Student: Which surface of the target, a TlpA family protein disulfide reductase from Bacteroidota, does this nanobody cover?

The target is: MKKLFFIALLSTFMGFSFAQQAPVAGPAIGEKAPELAFQNPEGKIIKLSDLKGKVVLIDFWAAWCRPCRMENPNVVKAYNKFHSKGFEVFSVSLDGDKASWINAIQADGLIWPYHVSDLMKWQSKAAAIYGVRSIPHTVLVGKDGRIIAKNLRGPALEQALEQIFK

The starting nanobody, numbered sequentially along its chain, is: QVQLVESGGGLVQAGGSLRLSCAASGFTFSKANFHWYRQAPGKEREWVAAIFSKNGRTHYADSVKGRFTISRDNAKNTVYLQMNSLKPEDTAVYYCNVQIPRTATDYEKYWGQGTQVTVSS

This is the structural model for those sequences.
């Protein structure tokens, strides 16, 4: 009687363990970048697949994220240097407030047109799809739509782009 | 003391126009970015438009684009929302918003009291 009850509790606990599995891991290097289709600040749907044929930096950030804001000048520098060679930035914001998001885009000079968010902070569907658990988080996508690298920051981003566009 | 005071709301027939004003004081107006929001009964507050201090760029929600125009008058410390071709769906309390930076990532957010816009069929 007590041993059978204990086995039932273990089965229930194993059920809880399966229900509490870690979020799905993001795509691996070499895999096709999963589609992202979310609203820009004006409410228009912008799709990652619209940038196929470009080298794309997917940049997960937020206005409230100090390290993200400190990295943004490096992304702007890379954009200015390589955009004419076929480099694009696809920014995914984990903001919950549209005014804060728009103000930060302006303040940091994020001049590219591809800015998306579902305004759900850490409940972001985009973050879930890419397995993003901390920001800043970046994914570099090649012209064929496959992931080349992750989390290139500072000089590493420009160095990688120099190799790609040499 | 930061203050934002909206005015210019009222009752208007569909297809009509209104101009909202937001008089601002207590901070350097010419350096601030302004936003209009609206809140219909039973709904969450919805962003409508923005005007930046630098370069005067404007942004609009798709639902109002082409019908609403945000502008600013630095001499009068006033932000405007010109609302044309009004629809019953535009019925809401309209709020002026400013976010004044404390740091690069931390902002003080200020709201006006709101002004009611009612669009009848």

Tutor: Mainly a helix running from target Lys98 to Gln106, with Asp97 just before it. It also reaches target Glu42 and a patch formed by Trp64, Arg66 and Arg69. All structures and binding outcomes here are computed, not measured. Each variant is built on the best design so far, the parent.

Student: What does binder Thr105 to Asp do? This CDR3 threonine rests against target Trp64, Arg66 and Arg69.

Tutor: Predicted binding is far weaker. The model finds no reliable pose, so contacts cannot explain why.

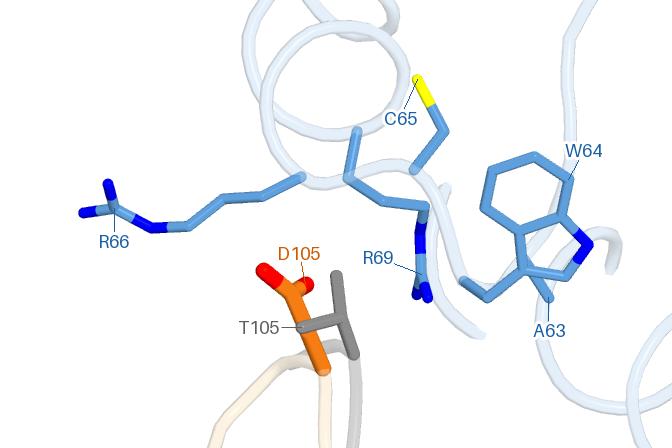
Binder Thr105 to Asp near target Trp64, Arg66 and Arg69, with the old side chain gray, the new one orange and target residues blue. In every panel, a dashed line is a polar contact in that particular model; the text counts only contacts that most of the models share.

Student: And Thr105 to Asp with Lys109 to Arg? The lysine forms a salt bridge with target Asp97.

Tutor: The pair is predicted to bind much worse, again without a dependable structure.

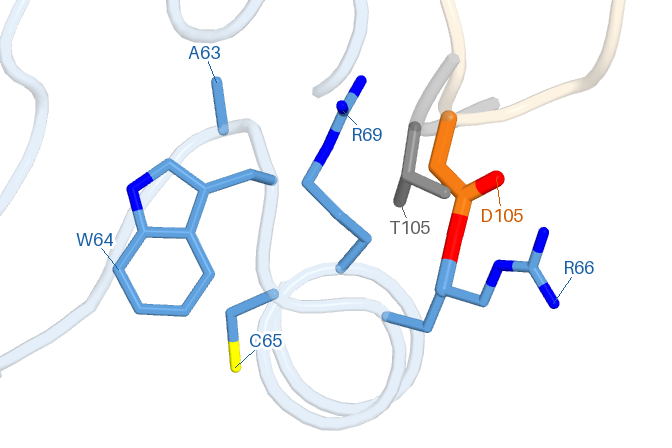
Binder Thr105 to Asp beside target Trp64, Arg66 and Arg69.

Student: What about Lys109 to Arg alone, opposite target Asp97?

Tutor: The modelled interface deteriorates sharply and the placement is uncertain. Keeping the charge is apparently not enough in this parent.

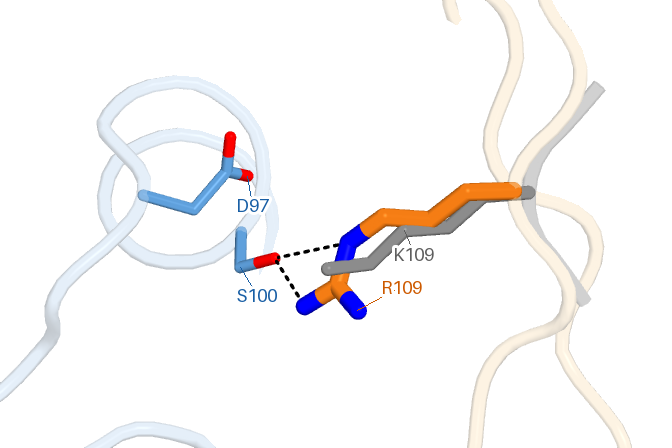
Binder Lys109 to Arg near target Asp97 and Ser100.

Student: How about Phe52 to Val, Asn97 to Asp and Thr103 to Lys? Phe52, in CDR2, lies on target Ile102 and Gln106, while the two CDR3 residues graze target Ala99 and Arg66, respectively.

Tutor: By the model, this variant is far less likely to bind. It has no clear pose, and no single substitution can be blamed.

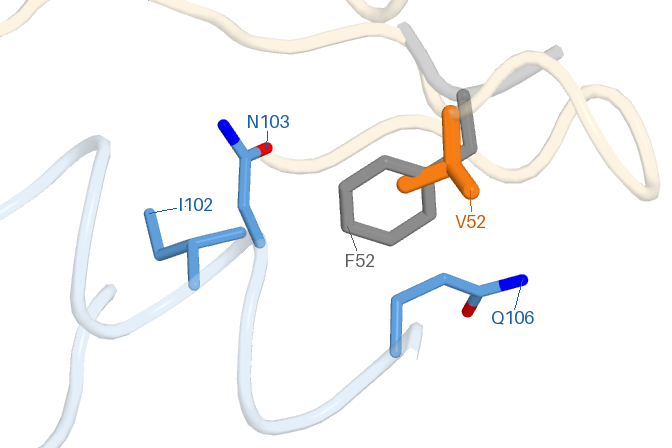
Binder Phe52 to Val, overlaid on the parent's pose, near target Ile102 and Gln106.

Student: What about Asn55 to Gly, Ala104 to Pro and Thr105 to Asp? Asn55, in CDR2, brushes target Gln106, Ala104's backbone hydrogen-bonds to target Arg69, and Thr105 sits on the target's Trp64 patch.

Tutor: This is predicted to bind better and becomes the parent. Gly55 makes no lasting contact, Pro104 keeps the backbone bond, and Asp105 lies against target Trp64 and Arg66, forming a salt bridge with the latter. Since Asp105 alone fares badly, it seems to need its companions. Proline may stiffen the loop and position the charge, but its contribution is not isolated.

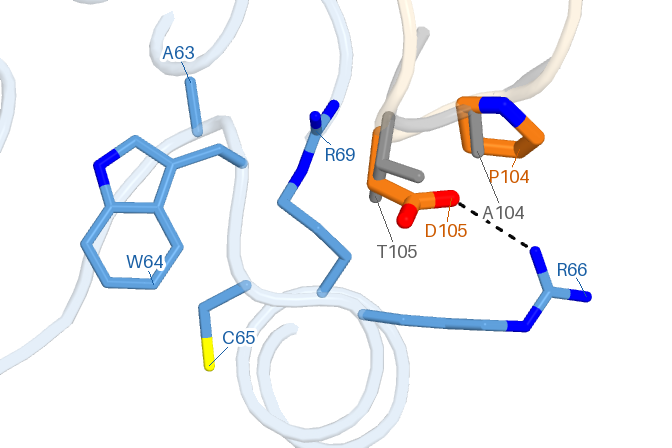
Binder Thr105 to Asp and Ala104 to Pro beside target Trp64, Arg66 and Arg69.

Student: And binder Gln99 to Leu, in CDR3? The glutamine hydrogen-bonds to target Asp97 and Ser100 and lies against target Ala99 and Ser100.

Tutor: The modelled interface improves, and Leu99 is kept. It loses both hydrogen bonds but retains the packing, suggesting that a nonpolar fit against the start of the helix matters more.

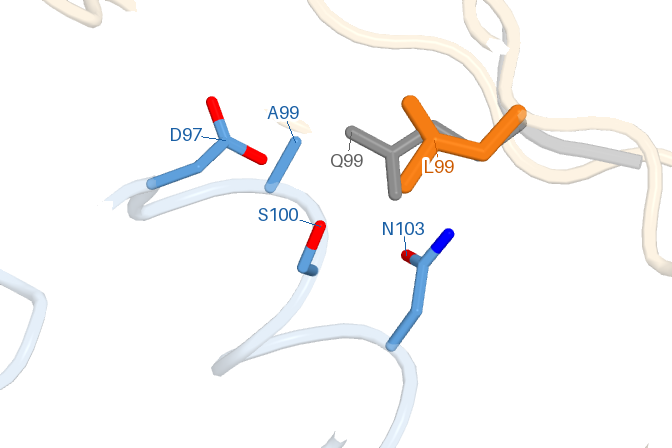
Binder Gln99 to Leu near target Asp97, Ala99 and Ser100.

Student: What does Lys109 to Arg do in this parent, where the lysine touches target Asp97 and pairs with its charge?

Tutor: Predicted binding is about the same, so the parent stays. Arginine reproduces both contacts. Its earlier cost apparently depends on the surrounding sequence.

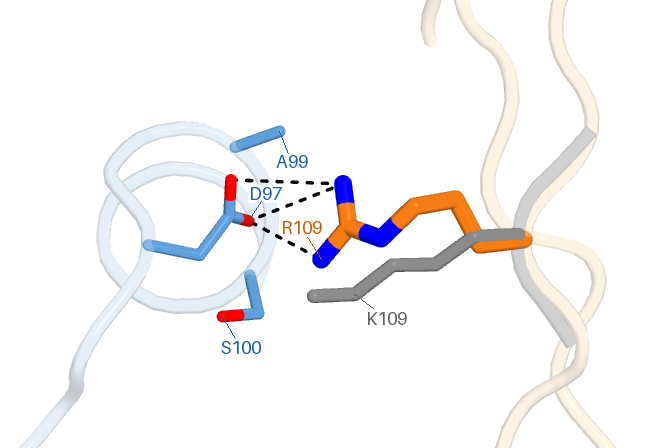
Binder Lys109 to Arg near target Asp97, Ala99 and Ser100.

Student: And Lys109 to Arg with Glu108 to Asp? That neighbouring glutamate has no stable contact with the target.

Tutor: Predicted binding is stronger, and both are carried forward. Arg109 bridges to target Asp97, while binder Asp108 has no steady partner on the target. Arginine alone is neutral, so the shorter acid seems to matter, alone or with it, perhaps by shaping the loop.

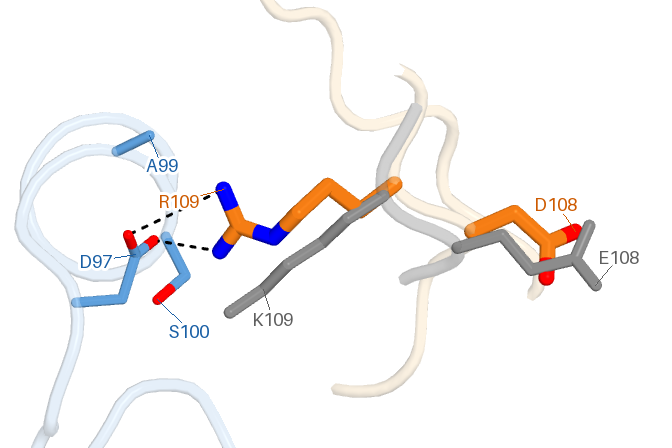
Binder Lys109 to Arg and Glu108 to Asp, with target Asp97, Ala99 and Ser100.

Student: What about binder Leu99 to His, where leucine covers target Ala99 and Ser100?

Tutor: It is predicted to bind far worse, with no trustworthy pose. Glutamine is accommodated here, so the rigid ring is a likelier problem than polarity alone.

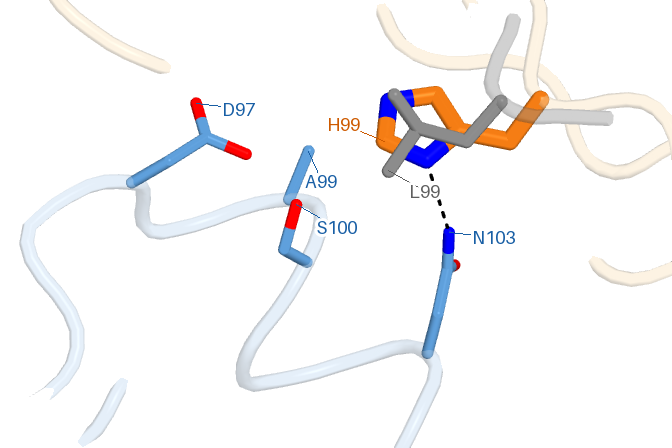
Binder Leu99 to His near target Ala99 and Ser100.

Student: How do Asn33 to Arg, His59 to Met and Pro104 to Ser fare? Asn33, in CDR1, touches target Asn103. His59, in CDR2, hydrogen-bonds to target Glu42, and Pro104's backbone to target Arg69.

Tutor: The modelled interface deteriorates greatly, leaving no clear placement. Crowding, a lost hydrogen bond or a looser loop could each contribute.

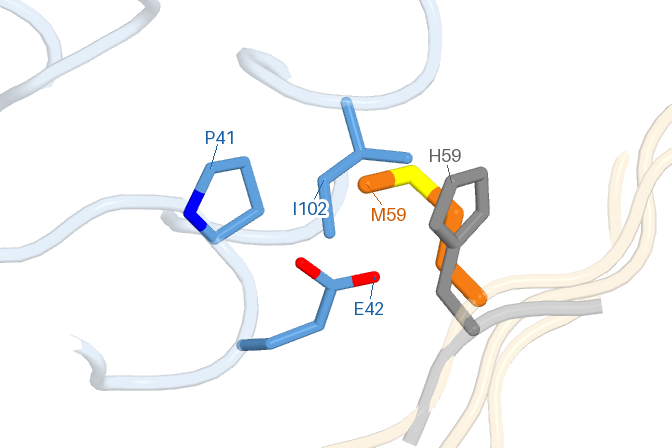
Binder His59 to Met near target Pro41, Glu42 and Ile102.

Student: And Phe52 to Leu, replacing the ring that lies on target Ile102 and Gln106?

Tutor: This variant is more likely to bind, by the model, and becomes the parent. Leucine keeps both contacts, and binder His59 now also nestles against target Glu42. A smaller hydrophobic side chain may let CDR2 settle more snugly.

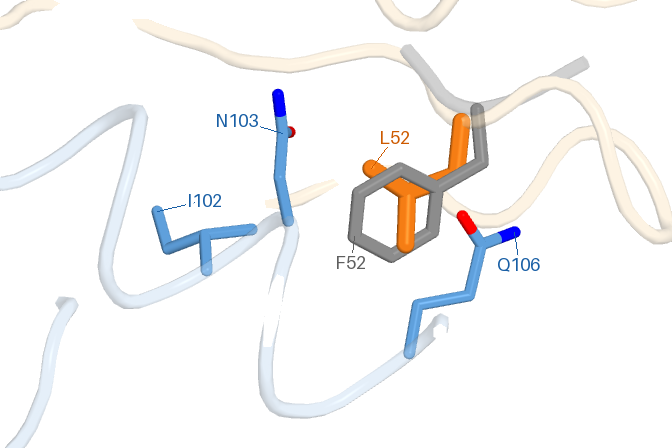
Binder Phe52 to Leu beside target Ile102, Asn103 and Gln106.

Student: What about Pro104 to Arg, at the backbone bond to target Arg69?

Tutor: Predicted binding is essentially unchanged, so proline stays. Arginine keeps that bond and gains a salt bridge to target Asp108, but lies against the like-charged target Arg69. Attraction and repulsion may cancel.

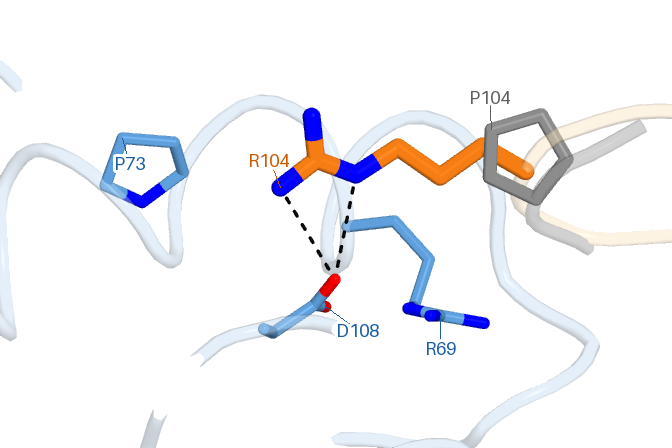
Binder Pro104 to Arg near target Arg69, Pro73 and Asp108.

Student: And Lys54 to Ser, Pro104 to Glu and Asp105 to Arg? Lys54, in CDR2, leans on target Gln106, while the others hold target Arg69, Trp64 and Arg66.

Tutor: Predicted binding is much weaker, and no reliable pose emerges. Reversing the charge facing target Arg66 is a plausible cause, though not an isolated one.

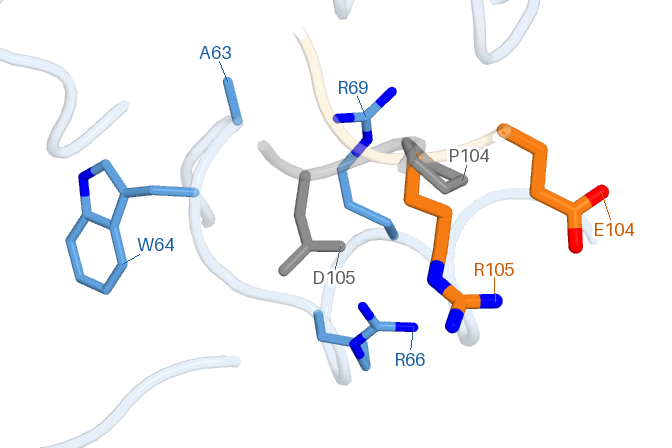
Binder Asp105 to Arg and Pro104 to Glu, overlaid on the parent's pose, near target Trp64, Arg66 and Arg69.

Student: What of Leu52 to Gln, Thr58 to Ser and Tyr107 to Phe? Leu52 covers target Ile102 and Gln106, Thr58 in CDR2 has no consistent contact, and Tyr107 in CDR3 touches target Ser100.

Tutor: The model finds this far less likely to bind and cannot place it with confidence. A polar group against target Ile102 may be costly, but so may losing the tyrosine hydroxyl.

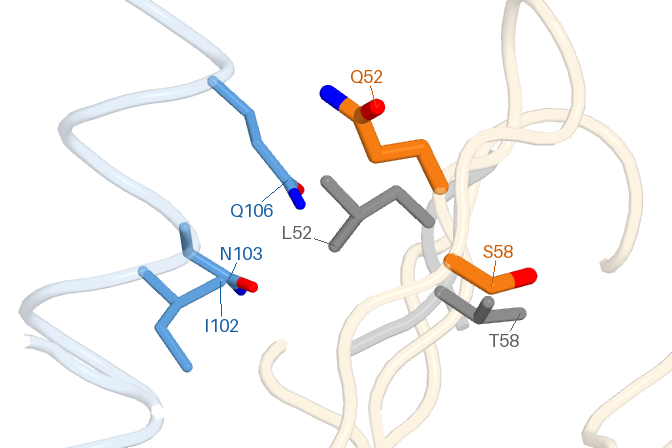
Binder Leu52 to Gln and Thr58 to Ser, with target Ile102 and Gln106.

Student: And Leu52 to Ala with Asn97 to Lys? The leucine has those same helix contacts, and the asparagine just reaches target Ala99.

Tutor: The pair is predicted to bind far worse. Ala52 leaves target Ile102 and only skims Gln106. Binder Lys97 gains a salt bridge to target Asp97, but binder Tyr37 loses its hydrogen bond there. Binder His59 abandons target Glu42 to bond with Gln106, and binder Arg109 adds a bond to target Ser100. The new polar contacts apparently cannot repay the losses.

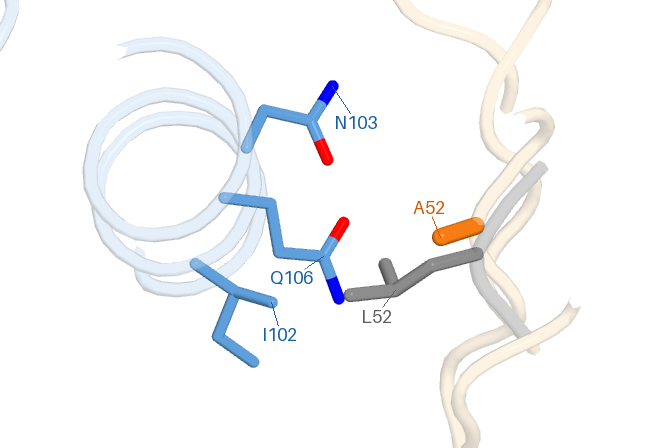
Binder Leu52 to Ala near target Ile102, Asn103 and Gln106.

Student: What does Ala50 to Ile do? This CDR2 alanine lightly touches target Ile102.

Tutor: The modelled interface deteriorates severely, with no convincing pose. There is probably too little room for a larger, branched side chain.

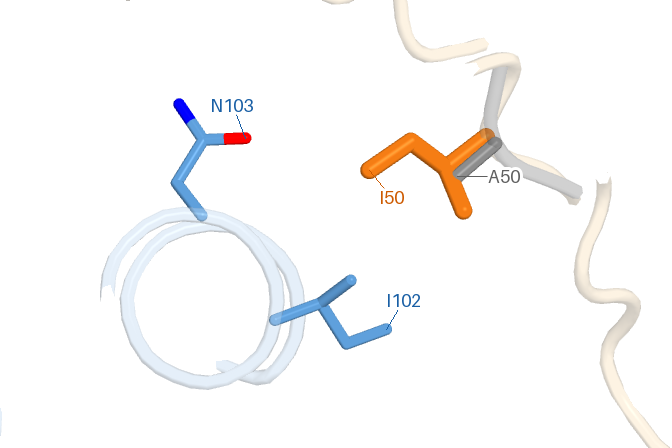
Binder Ala50 to Ile near target Ile102 and Asn103.

Student: How about His35 to Phe, Leu52 to Phe and Lys54 to Gly? His35, in CDR1, rests on target Ala99 and Ile102 and hydrogen-bonds to Asn103. Leu52 meets target Ile102 and shares Gln106 with Lys54.

Tutor: Predicted binding is far weaker, and the pose is uncertain. Earlier parents accommodate Phe52, so suspicion falls more on losing the histidine's bond or the lysine's packing.

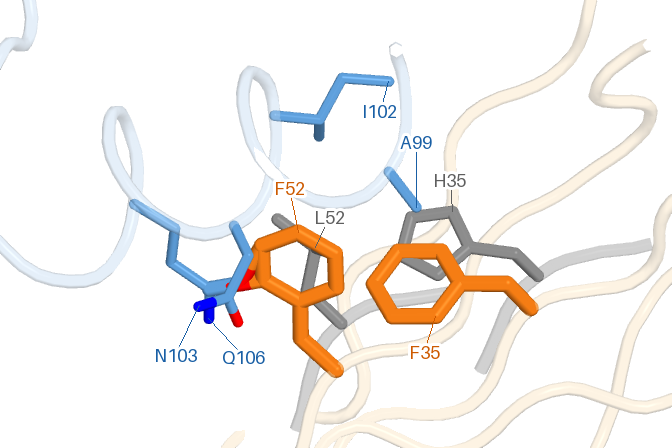
Binder Leu52 to Phe and His35 to Phe near target Ala99, Ile102, Asn103 and Gln106.

Student: Which design is best overall?

Tutor: The one carrying Phe52 to Leu, Asn55 to Gly, Gln99 to Leu, Ala104 to Pro, Thr105 to Asp, Glu108 to Asp and Lys109 to Arg. It is predicted to bind far better than the start.

Its sequence is: QVQLVESGGGLVQAGGSLRLSCAASGFTFSKANFHWYRQAPGKEREWVAAILSKGGRTHYADSVKGRFTISRDNAKNTVYLQMNSLKPEDTAVYYCNVLIPRTPDDYDRYWGQGTQVTVSS

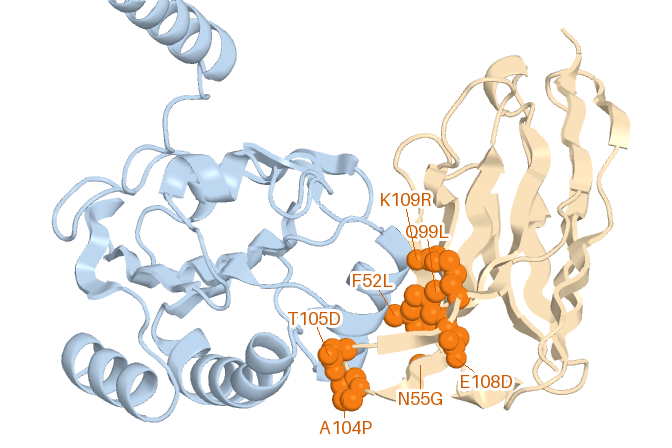
The final complex, with the target pale blue, the binder pale orange and side chains that differ from the start as orange spheres.

Student: So what does this target want from a binder?

Tutor: The predictions favor closely fitted nonpolar cover for its helix: binder Leu52 on target Ile102 and Gln106, binder Leu99 on target Ala99 and Ser100, and framework Trp47 on target Lys98 and Ile102, with binder Lys54 and Tyr107 alongside. Around these, binder Asn33 and His35 hydrogen-bond to target Asn103, binder Tyr37 to target Asp97, and binder His59 and the Asp62 backbone to target Glu42.

They also favor complementary charges in a suitable loop: binder Asp105 facing target Arg66, accompanied by Pro104 and Gly55, and binder Arg109 facing target Asp97, accompanied by binder Asp108. They disfavor bulk at binder position 50 and histidine at 99. Less certainly, because those substitutions come in groups, they argue against small or polar residues at 52, a positive charge at 105 and replacing His35.